The starting design is an antibody Fv modelled against the PUA domain of tRNA-guanine(15) transglycosylase from Methanocaldococcus jannaschii. Its heavy chain covers an aromatic patch bordered by charged residues, and its light chain rests against a neighboring loop. All structures and binding outcomes here are computer predictions, not measurements.

Target sequence: KYRVVVNKEAEEFAREGRNVFAKFVIDCDEELRPYEEVLVVNEDDELLAYGTTILNGIELREFNYGLAVKVRGGLK

Starting design: VH: QVQLVQSGAEVKKPGASVKVSCKAFGYTFTDYFIHWVRQAPGQGLEWVGWIFPGIGATNYAQKFQGRVTMTRDTSISTAYMELSRLRSDDTAVYYCAREDEYGGYFAIWGQGTMVTVSS VL: DIQMTQSPSSVSASVGDRVTIACRASESNIKALNWYQQRPGKAPQLLIYAISKLHSGVPSRFSGSGSGTDFTLTINSLQPEDFATYYCQQDKKDPTTFGGGTKLEIK

In silico complex, binder last:
């Protein structure tokens, strides 16, 4: 499963099932396309949430704005 | 009627601090980034930083690091910007602006707060 | 930091004129390139976002274009309410930065 990596500040937010903004994304699989299933993880590869991408892999790593992942569920 | 309403004008002496408020109406305060942008008299727009009220995360322009603190009170949907150790060149109108949910643009701005620093 | 260089710094024009304002970025591949209008004593108002998209309620006489490092705001058939200062902005990277502004004055 493809991954989106978020910083520490977004970890609790993602676990609560809230959507992930591009400003908080620090890495992802570059092959990602919009509207693909994705796991949201922290820097230690711990699973935080799951959902679907809004952006492609290049945008996920480069954008300073906008929604990155529409979260369907958090893993508290 | 999405809007941002800021606190009133301030007059301060050099070395003091100022705290400007920005109250949000008509939308979910915790879901949008709030930016602070200032404008000295007769000059252009200068970004100060942003806060994400949902978690309180911030990022400040390098020149304000160590002097600016951005906070929020989610119970009253209000963001704050505090600037310390004021100098005369901090005299400016300070705006809050909401970043769009999907794009990197600011469609909603507060009315501005004039901060005058003079001895 | 991405520098935004805006020209001209001021322009005098008459109602009905066509005016072009330029904005140059120090880096390419900018998609979040926006234009704002600011009237004296007022907050900036969004005109154009994502290079060429008109914000809701903005008259069609305003248009944006550009690619690479060079971007343009065009106002066709100036109206009295268009006399204001115009700023471009990039939001590719923090710090988000603005051009120095272009003051549009009545001739």
């Amino acid at each position: 499963k493809y991954r989106v990596v978020v910083n520490k500040e977004a970890e609790e937010f993602a676990r609560e099932g809230r959507n992930v903004f591009a400003k908080f994304v620090i890495d992802c699989d570059e092959e990602l396309r919009p509207y693909e299933e994705v796991l949201v993880v922290n820097e230690d590869d711990e699973l935080l949430a799951y959902g679907t991408t809004i952006l492609n892999g290049i945008e996920l790593r480069e954008f300073n704005y906008g929604l990155a992942v529409k979260v369907r569920g958090g893993l508290k | 009627q999405v809007q941002l309403v800021q606190s009133g004008a301030e007059v301060k002496k050099p070395g003091a601090s100022v705290k400007v408020s920005c109250k949000a109406f008509g939308y979910t305060f915790t879901d949008y980034f709030i930016h602070w942008v200032r404008q000295a008299p007769g000059q252009g727009l200068e970004w100060v930083g942003w806060i994400f009220p949902g978690i309180g995360a911030t990022n400040y322009a390098q020149k304000f690091q160590g002097r600016v603190t951005m906070t929020r009170d989610t119970s009253i949907s209000t963001a704050y910007m505090e600037l310390s150790r004021l100098r005369s060149d901090d005299t400016a109108v300070y705006y809050c602006a909401r970043e769009d949910e999907y794009g990197g643009y600011f469609a909603i701005w507060g009315q501005g707060t004039m901060v005058t620093v003079s001895s | 930091d991405i520098q935004m260089t805006q020209s001209p710094s001021s322009v005098s024009a008459s109602v009905g004129d066509r005016v072009t304002i330029a904005c140059r970025a120090s880096e390419s591949n900018i998609k979040a390139l926006n234009w704002y209008q600011q009237r004296p004593g007022k907050a900036p108002q969004l005109l154009i976002y994502a290079i060429s998209k008109l914000h809701s309620g903005v008259p069609s006489r305003f248009s944006g274009s550009g690619s690479g490092t060079d971007f343009t705001l065009t106002i066709n058939s100036l109206q009295p309410e268009d006399f204001a200062t115009y700023y471009c902005q990039q939001d590719k990277k923090d710090p988000t930065t603005f051009g120095g502004g272009t003051k549009l004055e009545i001739k």

Numbering runs sequentially along each chain. Target F13 and F24, both in helices, form the patch with F21 from a loop, and heavy F33, F52, I55 and A57 gather over it. Target K23 lies against heavy F33 and W50 and forms a salt bridge with heavy E99, while target R18 is held by heavy T30 and D31. Heavy E101 and Y102 meet target L67. Light K31 and A32 lean on target F63 and Y65, respectively, and light D91 and D94 both hydrogen-bond to target N64. Each candidate is made from, and compared with, the best design so far, the parent sequence.

The first candidate carries heavy W50→V in CDR-H2, and predicted affinity decreases sharply. The tryptophan lies against target K23, offering a broad ring to the lysine's long side chain. Valine probably cannot reach far enough to replace that surface, although the variant yields no reliable pose to confirm this. The mutation is dropped.

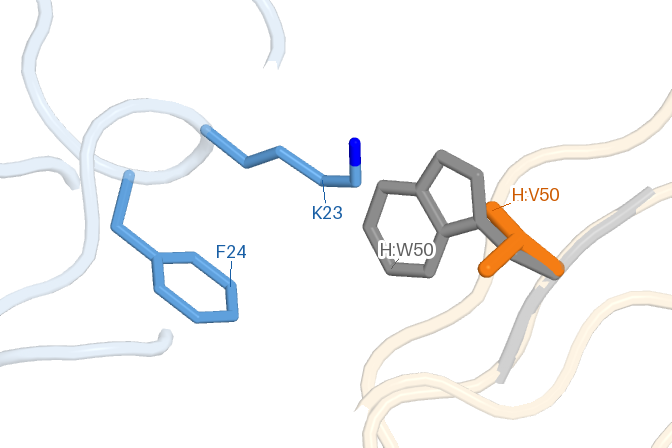
Heavy W50→V laid onto the parent pose near target K23 and F24, with the old side chain gray, the new one orange and target residues blue. Dashes in these pictures mark polar contacts in a single prediction; a bond that most other predictions lack is treated as absent in the text.

Heavy D31→R in CDR-H1 together with heavy E99→H in CDR-H3 is computed to be strongly unfavorable. Both original acids form salt bridges, heavy D31 with target R18 and heavy E99 with target K23. Arginine would set like charges face to face, and a mostly neutral histidine is a poor substitute for a carboxylate. The complex cannot be modelled with confidence, and the cost cannot be divided between the mutations. Both acids stay.

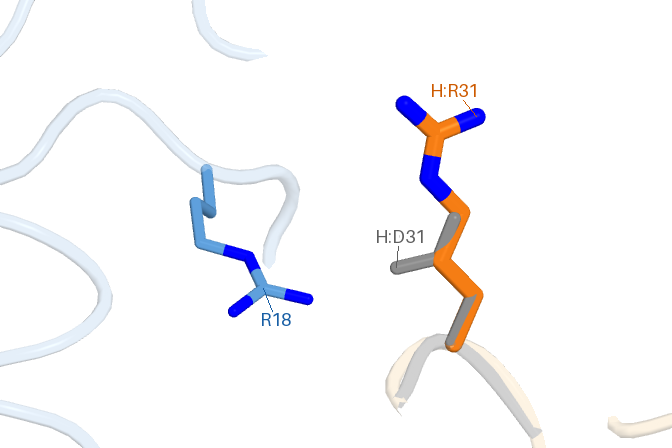
Heavy D31→R superimposed on the parent pose beside target R18.

With heavy Y102→Q in CDR-H3, the candidate is expected to be a weaker binder. The tyrosine rests on target L67, whereas glutamine only grazes target Y65, which suggests that the leucine needs a larger nonpolar partner. The changes also spread. Heavy W50 gains contact with target F24, but target R18 loses its backbone hydrogen bond from heavy T30 and its salt bridge with heavy D31, and heavy I55 leaves target E9. The tyrosine is retained.

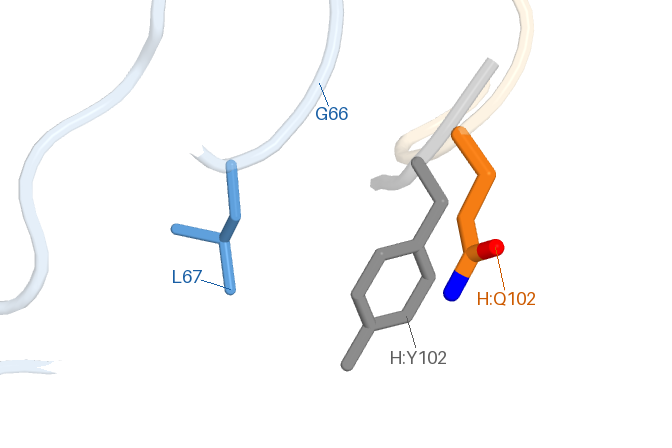
Heavy Y102→Q with target G66 and L67.

Combining heavy F33→I in CDR-H1 with heavy I55→L in CDR-H2 brings a large decrease in predicted affinity. In the parent sequence, heavy F33 fits against target F21, K23 and F24, and heavy I55 against target E9, F13 and F24. Both replacements are hydrophobic, so the trouble is more likely one of shape. No dependable pose emerges, and this pair alone cannot show which mutation is responsible. Neither is kept.

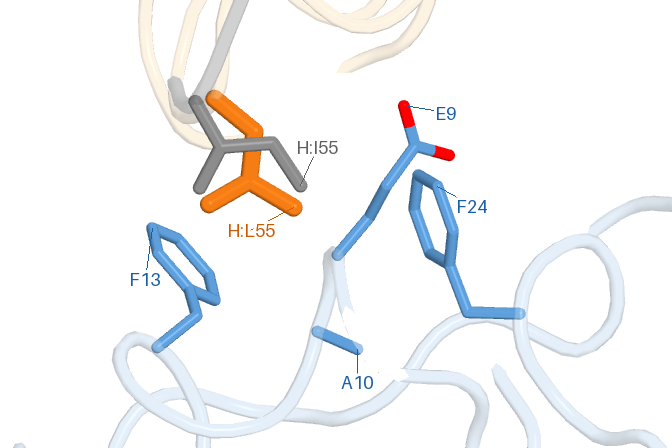
Heavy I55→L among target E9, A10, F13 and F24.

Heavy F52→V, in CDR-H2, is expected to give a much weaker binder. This phenylalanine touches target F13, F21 and F24 at once, spanning the aromatic patch. A short, branched valine would probably leave much of that surface uncovered, though the variant cannot be placed on the target with any certainty. The parent sequence stands.

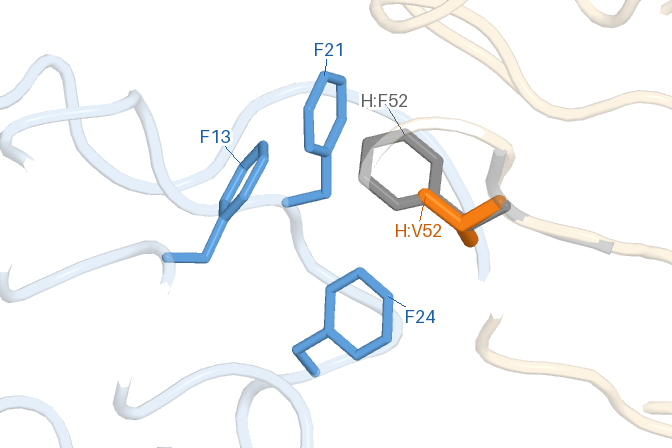
Heavy F52→V overlaid on the parent pose with target F13, F21 and F24.

The next candidate pairs heavy E101→S in CDR-H3 with light K93→E in CDR-L3, and it is computed to be highly unfavorable. Heavy E101 makes a backbone-to-backbone hydrogen bond with target L67, which serine could in principle preserve, and light K93 only brushes target N64. These contacts do not explain so large a loss, and there is no trustworthy new pose to inspect. Both mutations are discarded.

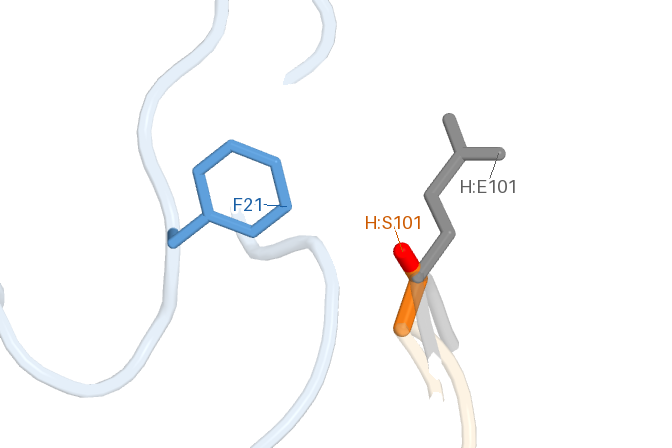
Heavy E101→S next to target F21.

Heavy T58→Y in CDR-H2 leaves predicted affinity essentially unchanged. The threonine makes only glancing contact with target E9, and the tyrosine finds no consistent partner. The position seems to lie at the margin, where a larger side chain is tolerated but has little to bury itself against. The parent sequence keeps threonine.

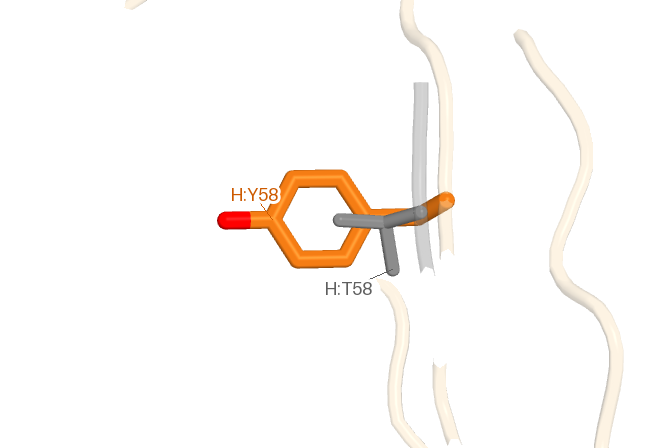
Heavy T58→Y, with no target residue near enough to be drawn.

When heavy F33→I is made alone, predicted affinity decreases steeply. No reliable pose replaces the one in which the ring meets target F21, K23 and F24. This mutation is therefore damaging even without heavy I55→L, whose own effect remains unknown. Presumably a branched aliphatic side chain cannot reproduce the ring's flat face and reach, and it is not adopted.

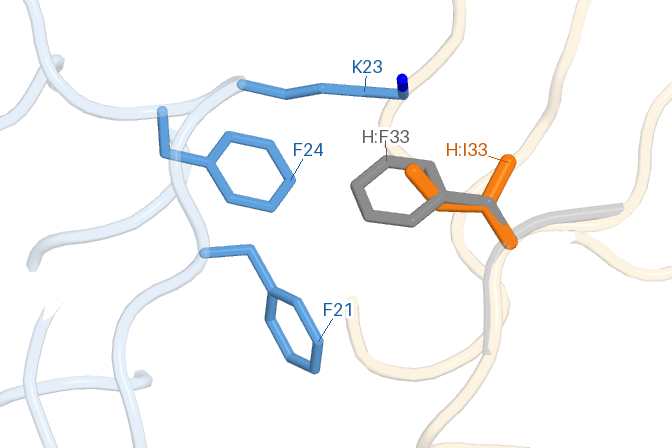
Heavy F33→I laid onto the parent pose against target F21, K23 and F24.

Heavy F33→E is computed to be very unfavorable as well. A glutamate might in principle pair with target K23, but that lysine already has heavy E99 as a partner, and the new charge would sit against target F21 and F24. Losing the ring and desolvating an acid are plausible costs, though the bound arrangement is too uncertain to say. Phenylalanine remains.

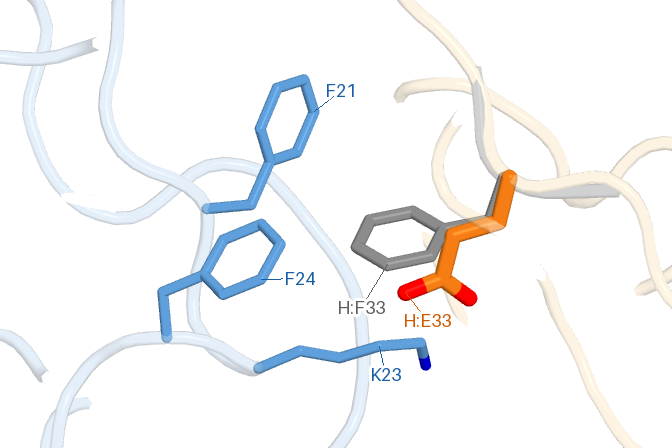
Heavy F33→E superimposed on the parent pose with target F21, K23 and F24.

With light D94→S in CDR-L3, predicted affinity increases. The aspartate's hydrogen bond to target N64 gives way to a faint contact from serine, but the neighbors engage more closely. Light D91 now packs against target N64, light K92 forms a backbone-to-backbone hydrogen bond with it, and light K93 rests on target E62. Meanwhile, the backbone hydrogen bonds from heavy T30 to target R18 and from heavy E101 to target L67 disappear, as does the contact of heavy A57 with target F24. A small neutral residue may let CDR-L3 settle nearer the acidic target E62, outweighing those losses. This candidate becomes the parent sequence.

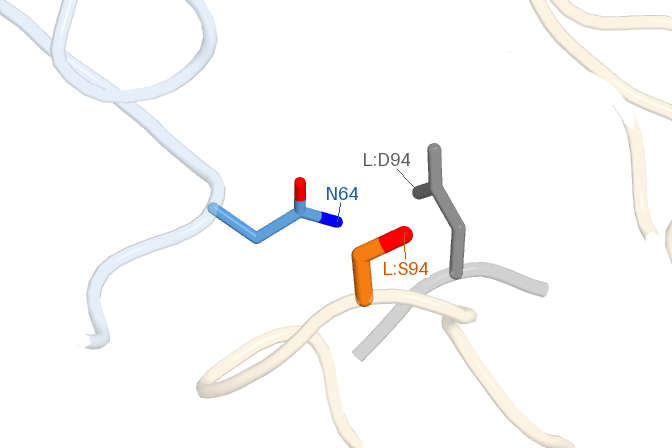
Light D94→S beside target N64.

Heavy F33→I, made now alongside light S94, is again expected to produce a far weaker binder. The ring that meets target F21, K23 and F24 is gone, and once more no convincing pose is found. The altered light chain apparently cannot compensate, so the parent sequence is unchanged.

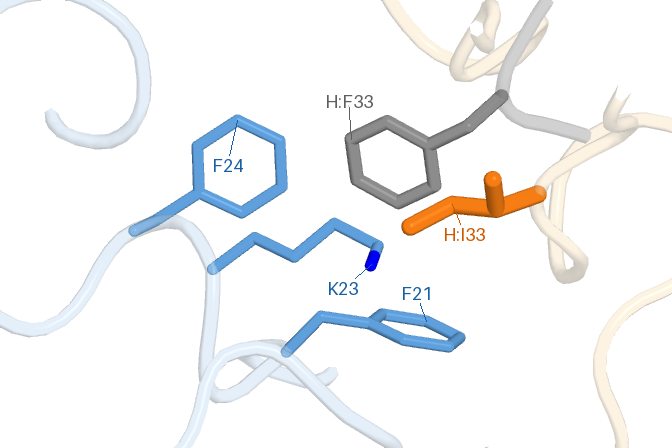
Heavy F33→I with target F21, K23 and F24.

Light K31→Q in CDR-L1 combined with light D91→N in CDR-L3 is computed to be favorable. In the current parent sequence, light K31 only skims target Y65, and glutamine does the same. Light N91 keeps the hydrogen bond to target N64 but loses the aspartate's packing against it, so the contacts offer no clear explanation. Both mutations exchange a charge for a neutral amide, which may cost less to remove from water, but neither can be credited alone. Both join light S94 in the new parent sequence.

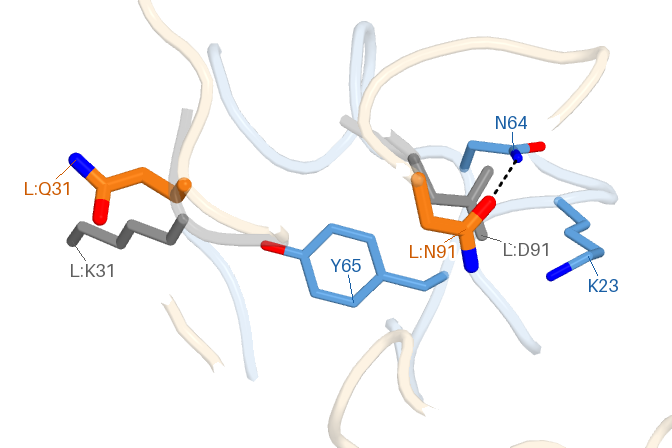
Light D91→N and light K31→Q with target K23, N64 and Y65.

Predicted affinity decreases with heavy F52→L. Leucine still reaches target F21 and F24 but no longer covers target F13, and the salt bridge between heavy D31 and target R18 is lost too. The penalty is milder than valine's was in the earlier background, consistent with leucine filling more of the space the ring occupied. The mutation is not carried forward.

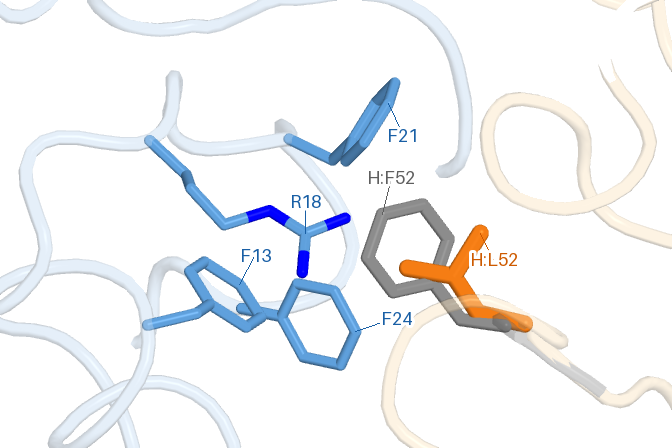
Heavy F52→L among target F13, R18, F21 and F24.

Heavy F52→Y is computed to be roughly neutral. Tyrosine preserves the packing against target F13, F21 and F24, supporting the idea that an aromatic ring is what matters here. Elsewhere, light K92 gains a salt bridge with target E62, while heavy D31 loses its bridge to target R18 and heavy I55 its contact with target E9. These changes may offset one another, and the parent sequence keeps phenylalanine.

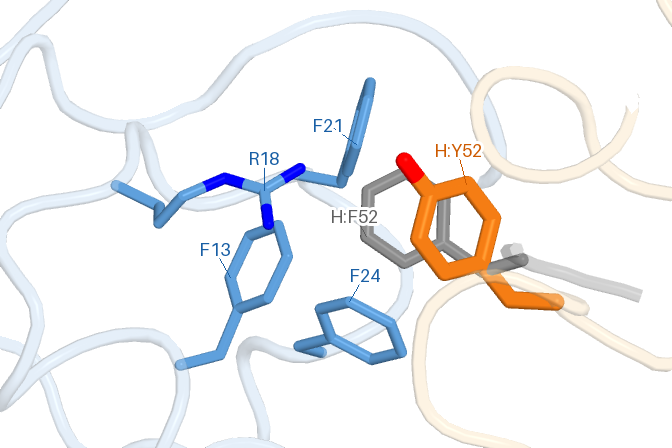
Heavy F52→Y with target F13, R18, F21 and F24.

The candidate carrying heavy A57→S in CDR-H2 is expected to be a stronger binder. The alanine lies against target E9, whereas serine sits against target F24, and heavy T30 picks up a hydrogen bond to target R18. No hydrogen bond from the serine to the target appears, so the benefit may come from a subtle reseating of the heavy loops over the patch. The mutation is kept.

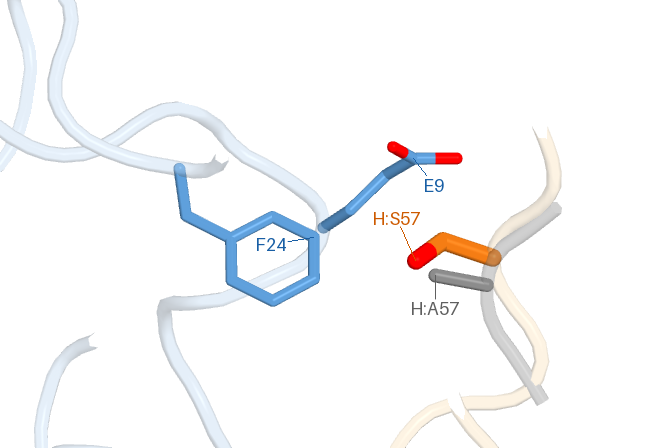
Heavy A57→S near target E9 and F24.

The best design overall carries heavy A57→S with light K31→Q, D91→N and D94→S. Its predicted affinity is far higher than that of the starting design, and its interface is modelled with confidence.

Final design: VH: QVQLVQSGAEVKKPGASVKVSCKAFGYTFTDYFIHWVRQAPGQGLEWVGWIFPGIGSTNYAQKFQGRVTMTRDTSISTAYMELSRLRSDDTAVYYCAREDEYGGYFAIWGQGTMVTVSS VL: DIQMTQSPSSVSASVGDRVTIACRASESNIQALNWYQQRPGKAPQLLIYAISKLHSGVPSRFSGSGSGTDFTLTINSLQPEDFATYYCQQNKKSPTTFGGGTKLEIK

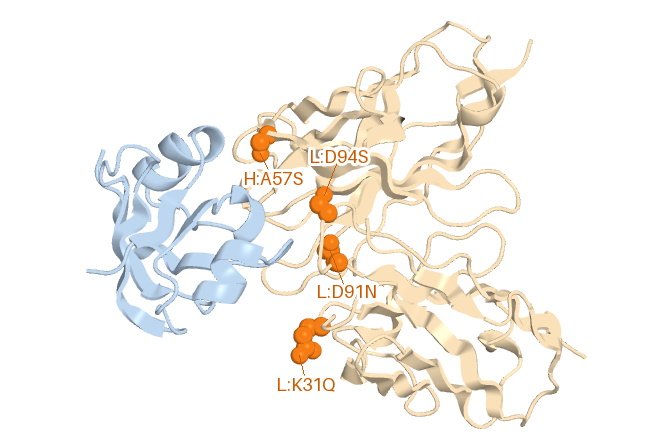
The whole final complex, with the target pale blue, the binder pale orange and the side chains that differ from the start as orange spheres.

Against this target, the predictions favor an aromatic core over target F13, F21, K23 and F24: phenylalanine at heavy 33, tryptophan at heavy 50, and phenylalanine or tyrosine at heavy 52, flanked by heavy I55 and a small serine at heavy 57. They favor keeping the acids at heavy 31 and 99, tested only together, opposite target R18 and K23. In the final model, heavy Y102 supplies a ring for target I54 and L67, while heavy E101 lies against target F21 and again bonds to the backbone of target L67. Around target N64 and Y65, neutral polar side chains fare better than the original charges, with serine at light 94 and the paired amides at light 31 and 91. The changes to avoid are trading the interface rings for aliphatic or nonaromatic polar side chains, even when hydrophobicity is preserved, and stripping the target's basic residues of their acidic partners.